The starting design is a 64-residue minibinder that lays two helices across the β-strands of a calcium-mediated lectin domain-containing protein from Pseudomonadota.

Target: MPNPINVNISVTQPNVTLYIMVDTFAAYTQQATIQCPNQQTLTANGNGEGKRIGFWTYPISTPGIYSFQCLIQYNDGSGFKPSQAVASGAFSTLSLNQTVVFSEDAGDSDMNDCFVTFMWFASGVTPK

Starting binder: MKKKKLTKKQKKRLKRYEKTFKEMFDNQLDLLSKEYSDDEILDIGEEFFGKRGDEALDFILEMQ

This is the structural model for those sequences.
Amino acid sequence: MPNPINVNISVTQPNVTLYIMVDTFAAYTQQATIQCPNQQTLTANGNGEGKRIGFWTYPISTPGIYSFQCLIQYNDGSGFKPSQAVASGAFSTLSLNQTVVFSEDAGDSDMNDCFVTFMWFASGVTPK
Amino acid sequence: MKKKKLTKKQKKRLKRYEKTFKEMFDNQLDLLSKEYSDDEILDIGEEFFGKRGDEALDFILEMQ
Repeated sequence: MPNPINVNISVTQPNVTLYIMVDTFAAYTQQATIQCPNQQTLTANGNGEGKRIGFWTYPISTPGIYSFQCLIQYNDGSGFKPSQAVASGAFSTLSLNQTVVFSEDAGDSDMNDCFVTFMWFASGVTPK
Repeated sequence: MKKKKLTKKQKKRLKRYEKTFKEMFDNQLDLLSKEYSDDEILDIGEEFFGKRGDEALDFILEMQ
């Protein structure tokens, strides 16, 4: 229901690469707009089943909490409208760290999903 | 896992999410393969599908 939705990514070690991906499972055109803490804006547009419509790397030098703002919209032919969105809690296993934003259209259609994934890998050595 | 009976529409949505997560995980394999062995990827998959499935079920139940 937030539009846009804020996503806090907790990075617990220096010098990681954050991978940012957008995947659609949708007939309606999806638009994901991601405002990054470095003031960069990432934009992906597209539709399709299992289609990656966006892929970026975001380098992070210093541990901290990095706040991204995601606006996810769908176009059913009447212009872009905000989707319903929720951010998952952080998922961690082995060295993998992942957070996902789930989104669906606000209508009664169950075939229009768009996912934003934030992912980074912990390394074994911390610089001194 | 859940004790409450899902409606037919909710069951269809849950099954769609399960397929969706398999395809999402498949889309991540290029990155995962650079970091992990095949056995580690299987372990990550079990955790991924469990976590995402529980989140989807909660989302479906909250939307009613």

The first helix runs from salt bridges with target Asp108, Glu104 and Asp113 to a greasy patch around target Leu96 and Phe121. The second returns over target Phe91 and Phe102. All structures and binding changes here are computed, not observed. Each step modifies the reference, the best design so far.

## Step 1: positions 51 and 59

With p.Lys51Pro and p.Phe59Tyr, the binder is predicted to underperform the reference badly. No reliable pose emerges. Binder Lys51 normally rests on target Phe91, and Phe59 on target Val86 and Glu104. Proline may disrupt the second helix.

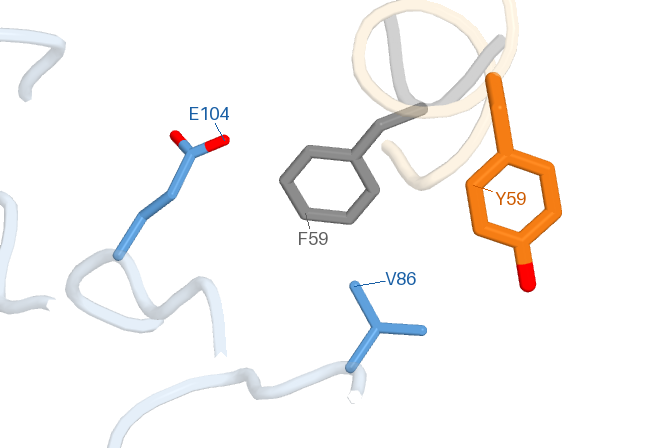
p.Phe59Tyr overlaid on the earlier pose, with the old side chain gray, the new orange, and target Val86 and Glu104 blue. Only one of the repeated predictions is pictured each time, with dashes for its possible hydrogen bonds; only those that persist from model to model count as bonds in the text.

## Step 2: positions 48 and 52

The verdict on p.Phe48Tyr with p.Arg52Phe is much poorer predicted binding. The pair alters a contact with target Phe91 and removes binder Arg52's hydrogen bond to target Gln98, but without a dependable pose the cause stays open.

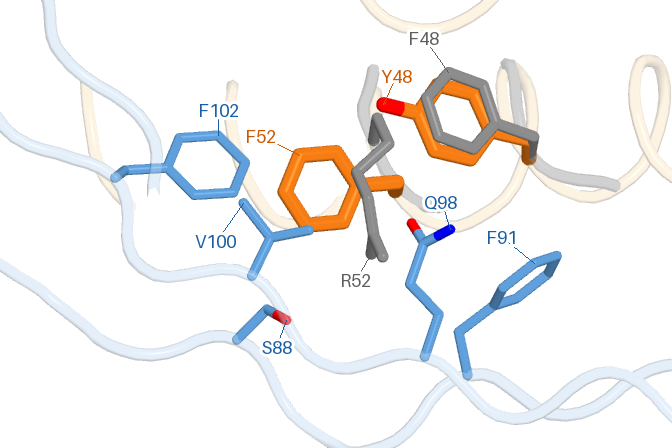
p.Arg52Phe and p.Phe48Tyr overlaid on the earlier pose, near target Phe91, Gln98 and Phe102.

## Step 3: positions 17, 51 and 59

The predicted affinity of the p.Tyr17Glu, p.Lys51Phe and p.Phe59Tyr variant sinks far below the reference. Its placement is uncertain. Binder Tyr17, in the first helix, normally covers target Phe115 and hydrogen-bonds to target Glu104, which a glutamate might repel.

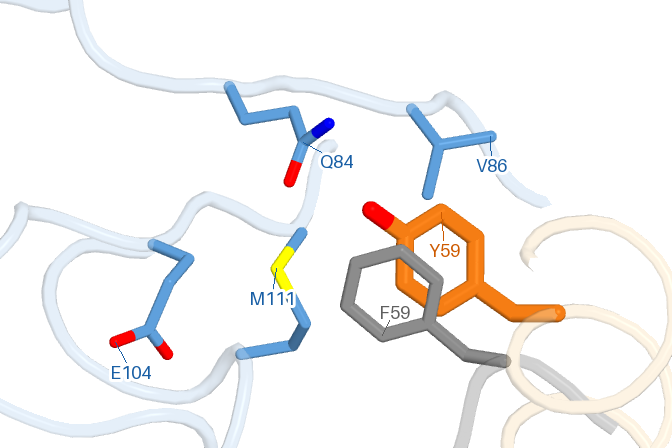
p.Phe59Tyr with target Gln84, Val86 and Glu104.

## Step 4: positions 23 and 44

Consider p.Glu23Lys with p.Ile44Arg, which greatly worsens modelled binding. The binder shifts pose. Its lysine pairs with target Asp23 but approaches positively charged target Arg52, while its arginine abandons isoleucine's packing against target Thr93 and Leu94.

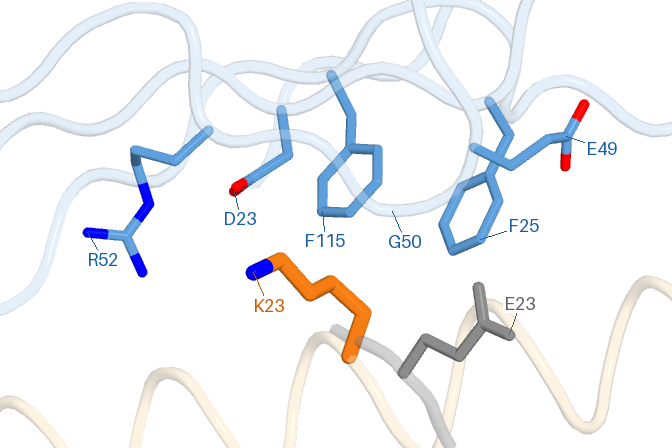
p.Glu23Lys with target Asp23, Phe25 and Arg52.

## Step 5: positions 31 and 55

Together, p.Leu31Pro and p.Glu55Lys are expected to impair binding severely. No convincing complex forms. Proline plausibly distorts the first helix where leucine meets target Tyr19, Met21, Phe55 and Met119; the other swap reverses a charge beside target Ser88 and Phe102.

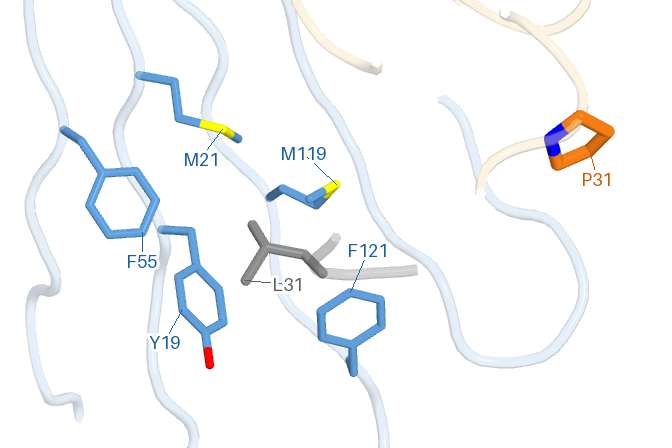
p.Leu31Pro overlaid on the earlier pose, near target Tyr19, Met21, Phe55 and Met119.

## Step 6: positions 27, 40 and 44

Built into the reference, p.Asn27Gln, p.Glu40Tyr and p.Ile44Leu loosen predicted binding considerably. Glutamine keeps a hydrogen bond to target Gly50's backbone but loses those to target Asp23 and Arg52. Tyrosine and leucine both gain contacts around target Thr93, though binder Tyr36 leaves target Leu94.

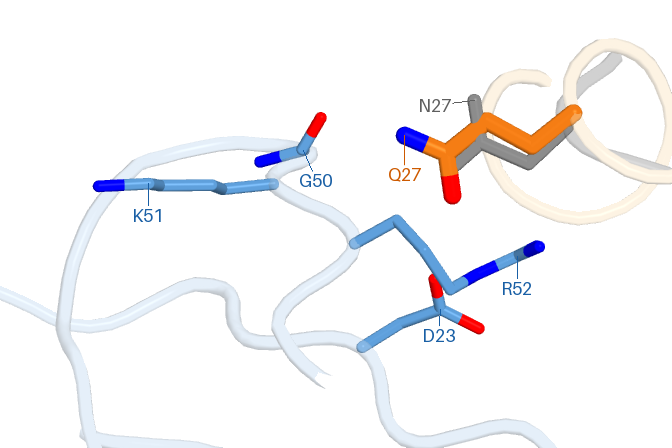
p.Asn27Gln with target Asp23, Gly50 and Arg52.

## Step 7: positions 19, 35 and 52

With p.Lys19Met, p.Glu35Val and p.Arg52Phe, the binder is predicted to outperform the reference, and all three carry forward. Phenylalanine gives up the hydrogen bond to target Gln98 but adds target Ser88 and Phe91 to its packing on Val100 and Phe102. Valine extends from target Phe121 to Val125 and Pro127; methionine makes no lasting contact. Replacing charges on greasy surfaces plausibly helps, although binder Phe52 did not suffice in step 2.

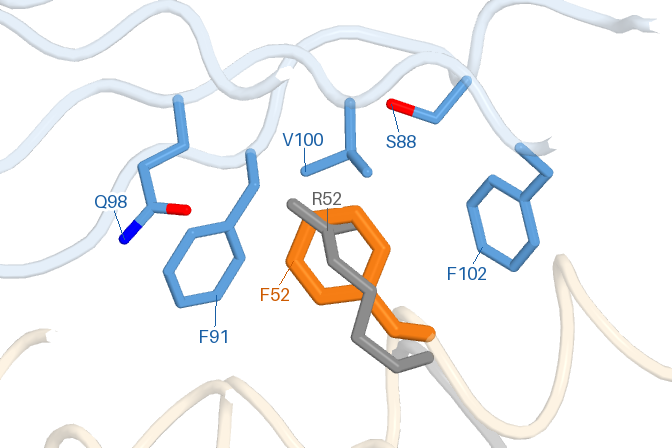
p.Arg52Phe with target Phe91, Gln98, Val100 and Phe102.

## Step 8: positions 36, 55 and 59

For p.Tyr36Lys, p.Glu55Val and p.Phe59Lys, the upshot is far poorer predicted binding. The pose is unresolved. Lysines replace two well-seated rings: one in the binder's loop, against target Leu94, Leu96 and Phe121, the other over target Val86 and Phe102. Valine also cannot supply glutamate's hydrogen bond to target Gly89's backbone.

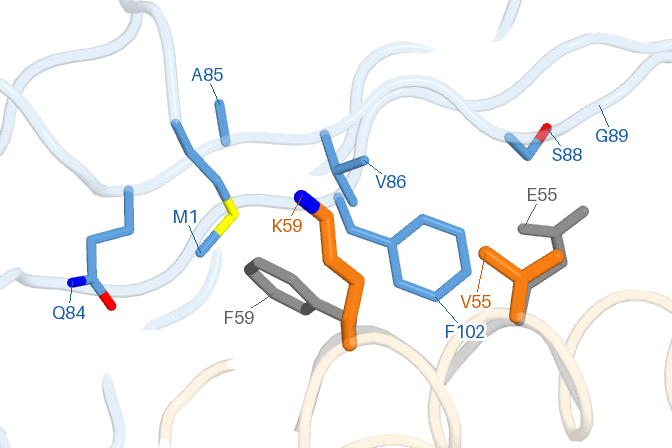
p.Phe59Lys and p.Glu55Val overlaid on the earlier pose, near target Val86, Gly89 and Phe102.

## Step 9: positions 23, 24 and 28

The p.Glu23Asp, p.Met24Val and p.Gln28Arg variant's computed affinity falls well below the reference. Aspartate stays on target Phe25 and arginine adds a hydrogen bond to target Thr117. However, the shorter valine trades target Val100 for Phe25, and binder Arg16 loses its salt bridge to target Asp113.

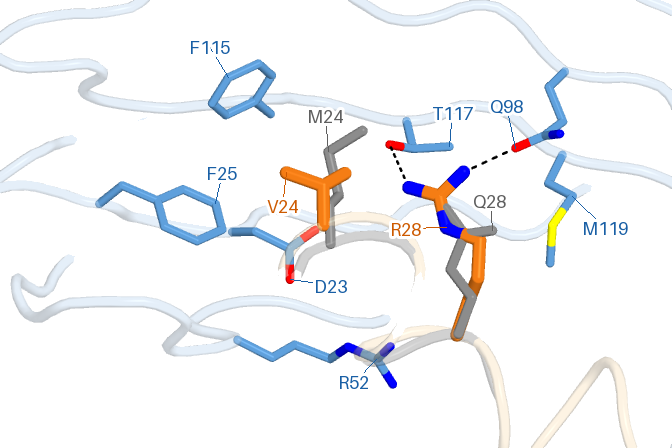
p.Gln28Arg and p.Met24Val with target Phe25, Gln98, Phe115 and Thr117.

## Step 10: positions 16, 32 and 34

Take p.Arg16His, p.Leu32Met and p.Lys34Glu, which markedly worsen predicted binding. Histidine offers a hydrogen bond to target Asp113 where arginine formed salt bridges with it and target Glu49. Methionine only grazes target Leu96 and leaves Phe121, while glutamate stays on target Pro127 and Lys128. Either loss could matter.

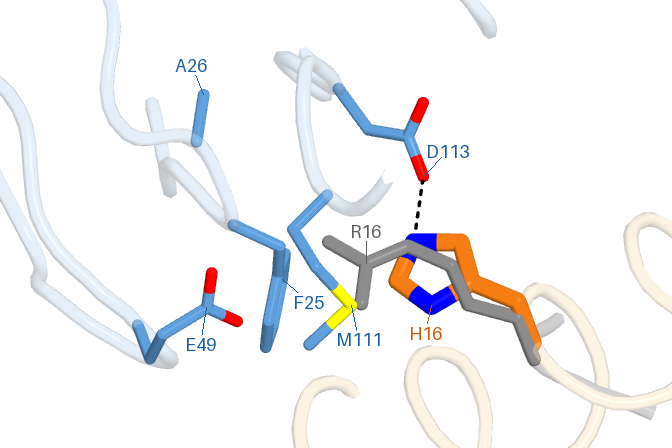
p.Arg16His with target Glu49, Met111 and Asp113.

## Step 11: positions 13 and 32

In the model, p.Arg13Asn with p.Leu32Phe strongly impairs binding. Asparagine exchanges the salt bridge to target Glu104 for a hydrogen bond to target Asp108's backbone, and binder Arg16 switches from target Asp113 to Asp110. Phenylalanine, like methionine before it, loses target Phe121, suggesting that leucine's shape fits better.

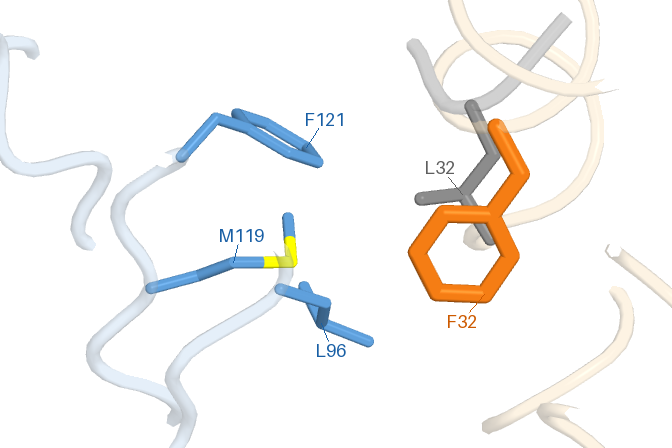
p.Leu32Phe with target Leu96, Met119 and Phe121.

## Step 12: positions 27 and 47

Introduced together, p.Asn27His and p.Glu47Asp substantially loosen modelled binding. Histidine trades the hydrogen bond to target Asp23 for packing on target Phe25 and Gly50. Aspartate stays on target Phe91 and hydrogen-bonds to Thr93. These modest changes don't explain the drop.

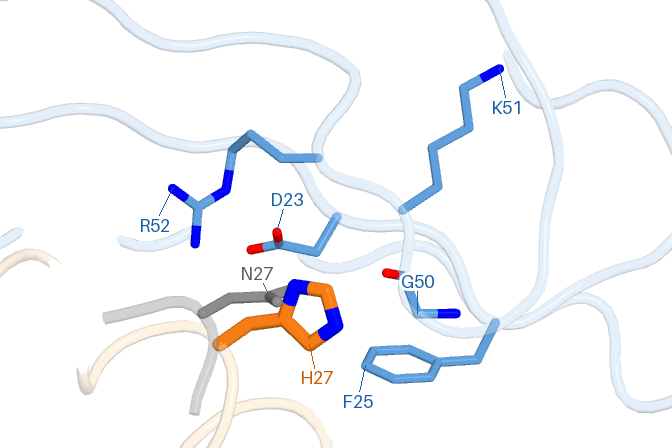
p.Asn27His with target Asp23, Phe25 and Gly50.

## Step 13: positions 16, 34 and 59

With p.Arg16Tyr, p.Lys34Asp and p.Phe59Trp, the binder is expected to trail the reference by far. Aspartate and tryptophan largely keep their predecessors' contacts, but tyrosine forfeits the salt bridges to target Glu49 and Asp113. As in step 10, the binder loses positive charge at both 16 and 34, so their effects remain entangled.

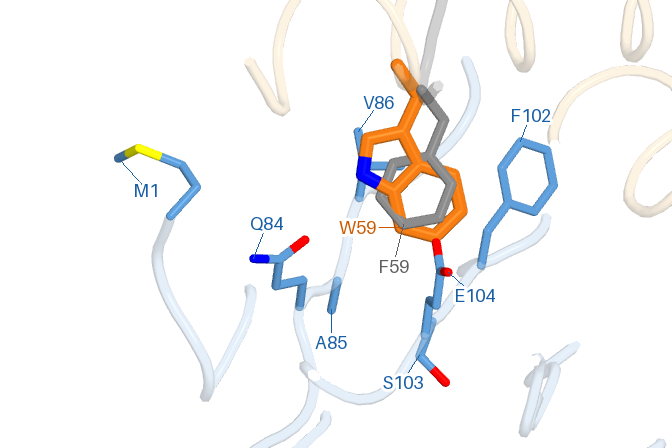
p.Phe59Trp with target Gln84, Val86, Phe102 and Glu104.

## Step 14: positions 27, 51 and 59

The result for p.Asn27Leu, p.Lys51Phe and p.Phe59Tyr is improved predicted binding, and all three join the reference. Leucine replaces side-chain hydrogen bonds with packing on target Asp23, Phe25 and Gly50. Phenylalanine spreads across target Gly89, Ala90 and Phe91, while tyrosine's contacts shrink to target Val86. Added nonpolar cover may be the benefit. The latter two swaps also appeared in step 3, casting suspicion on p.Tyr17Glu, though the background differs.

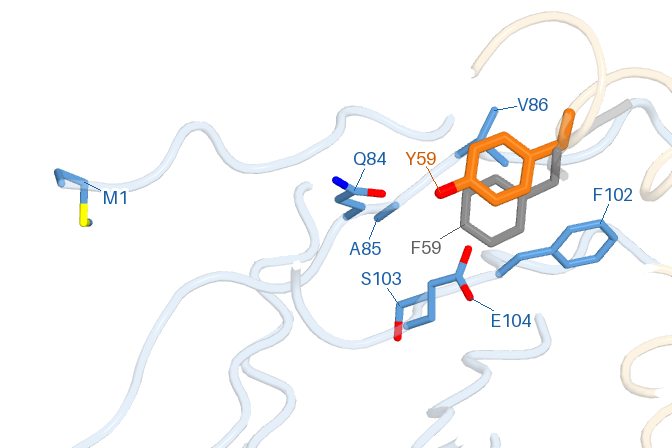
p.Phe59Tyr with target Val86, Phe102 and Glu104.

## Step 15: positions 17 and 20

The p.Tyr17Glu and p.Thr20Tyr variant's predicted affinity drops far beneath the reference. The new tyrosine keeps threonine's contacts with target Phe25 and Phe115. Glutamate, however, loses target Phe102, Phe115 and the hydrogen bond to Glu104, again suggesting that an acid suits this spot poorly.

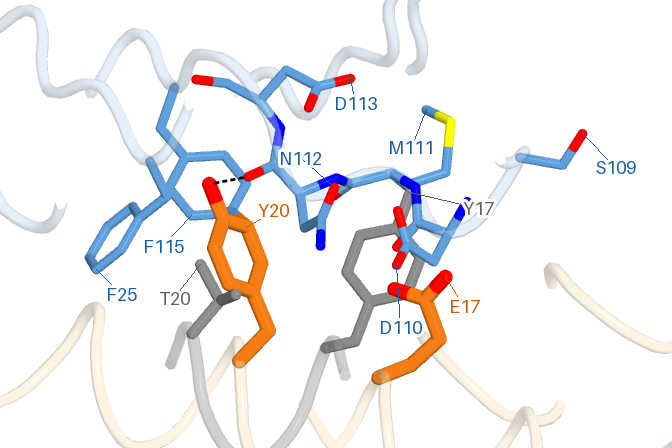
p.Thr20Tyr and p.Tyr17Glu with target Phe25, Met111 and Phe115.

## Step 16: positions 48 and 63

Consider p.Phe48Tyr with p.Met63Gln, which improves predicted binding; both are kept. Tyrosine stays on target Phe91 but leaves Gln98. Glutamine, near the binder's C-terminus, turns a glancing contact with target Gln84 into a hydrogen bond, a plausible source of the gain. Binder Tyr48 and Phe52, unsuccessful together in step 2, now coexist, so context evidently matters.

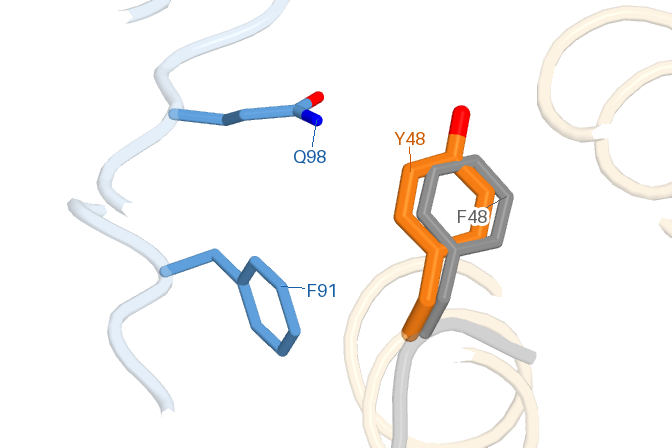
p.Phe48Tyr with target Phe91 and Gln98.

## Step 17: positions 20, 31 and 62

Combined, p.Thr20Tyr, p.Leu31Ile and p.Glu62Ala are predicted to impair binding heavily. Tyrosine adds a hydrogen bond to target Thr117, and alanine hardly reaches the target. Isoleucine contacts target Phe121 instead of Tyr19, Met119 and Pro127. That lost packing may be responsible, though both variants with binder Tyr20 fare badly.

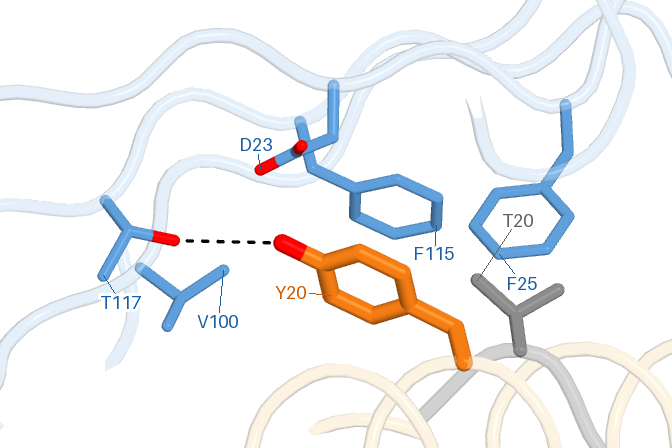
p.Thr20Tyr with target Phe25, Phe115 and Thr117.

## Step 18: positions 28, 32 and 44

Engineered into the reference, p.Gln28Leu, p.Leu32Ile and p.Ile44Ala greatly loosen computed binding. No trustworthy pose remains. The swaps remove the hydrogen-bond partner of target Gln98, reshape the side chain against target Leu96 and Phe121, and shorten the one over target Thr93 and Leu94.

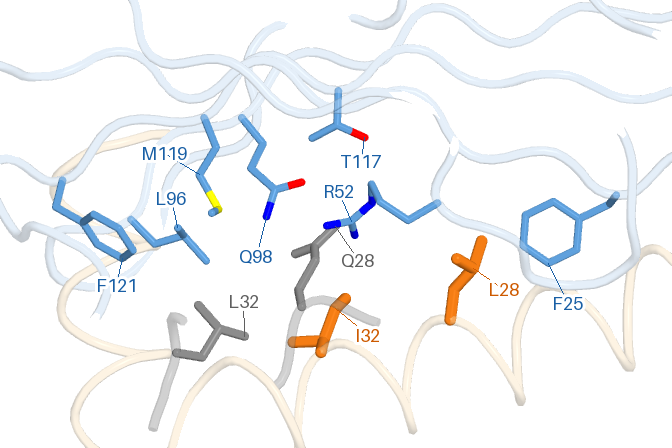
p.Gln28Leu and p.Leu32Ile overlaid on the earlier pose, near target Leu96, Gln98 and Phe121.

## What the target wants

The best design is that of step 16, with a confidently modelled interface and far better predicted binding than the start.

Final binder: MKKKKLTKKQKKRLKRYEMTFKEMFDLQLDLLSKVYSDDEILDIGEEYFGFFGDEALDYILEQQ

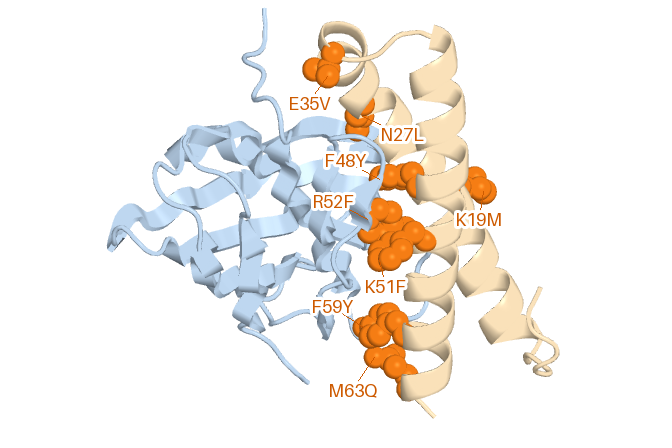
The final complex, with the target pale blue, the binder pale orange and side chains changed from the start as orange spheres.

The predictions favor nonpolar cover across the target's strands, with polar anchors alongside. Since swaps always came in groups, individual preferences are inferences.

On the binder, they favor aromatic rings at 48, 51 and 52 around target Phe91, and tyrosines at 17 and 59 near target Phe102 and Glu104. Binder Thr20, Phe21 and Met24 cover target Phe115, and Leu27 lies against target Gly50. Binder Leu31, Leu32, Val35, Tyr36 and Ile44 fill the patch around target Leu94, Leu96, Met119 and Phe121. Positive side chains at binder 9, 13 and 16 meet target Asp108, Glu104 and Asp113, while glutamines at 28 and 63 hydrogen-bond to target Gln98 and Gln84.

The predictions discourage helical prolines, charges in place of the binder's Tyr17, Tyr36 or Ile44, loss of its Arg13 or Arg16, and even conservative replacements of its Leu31 or Leu32.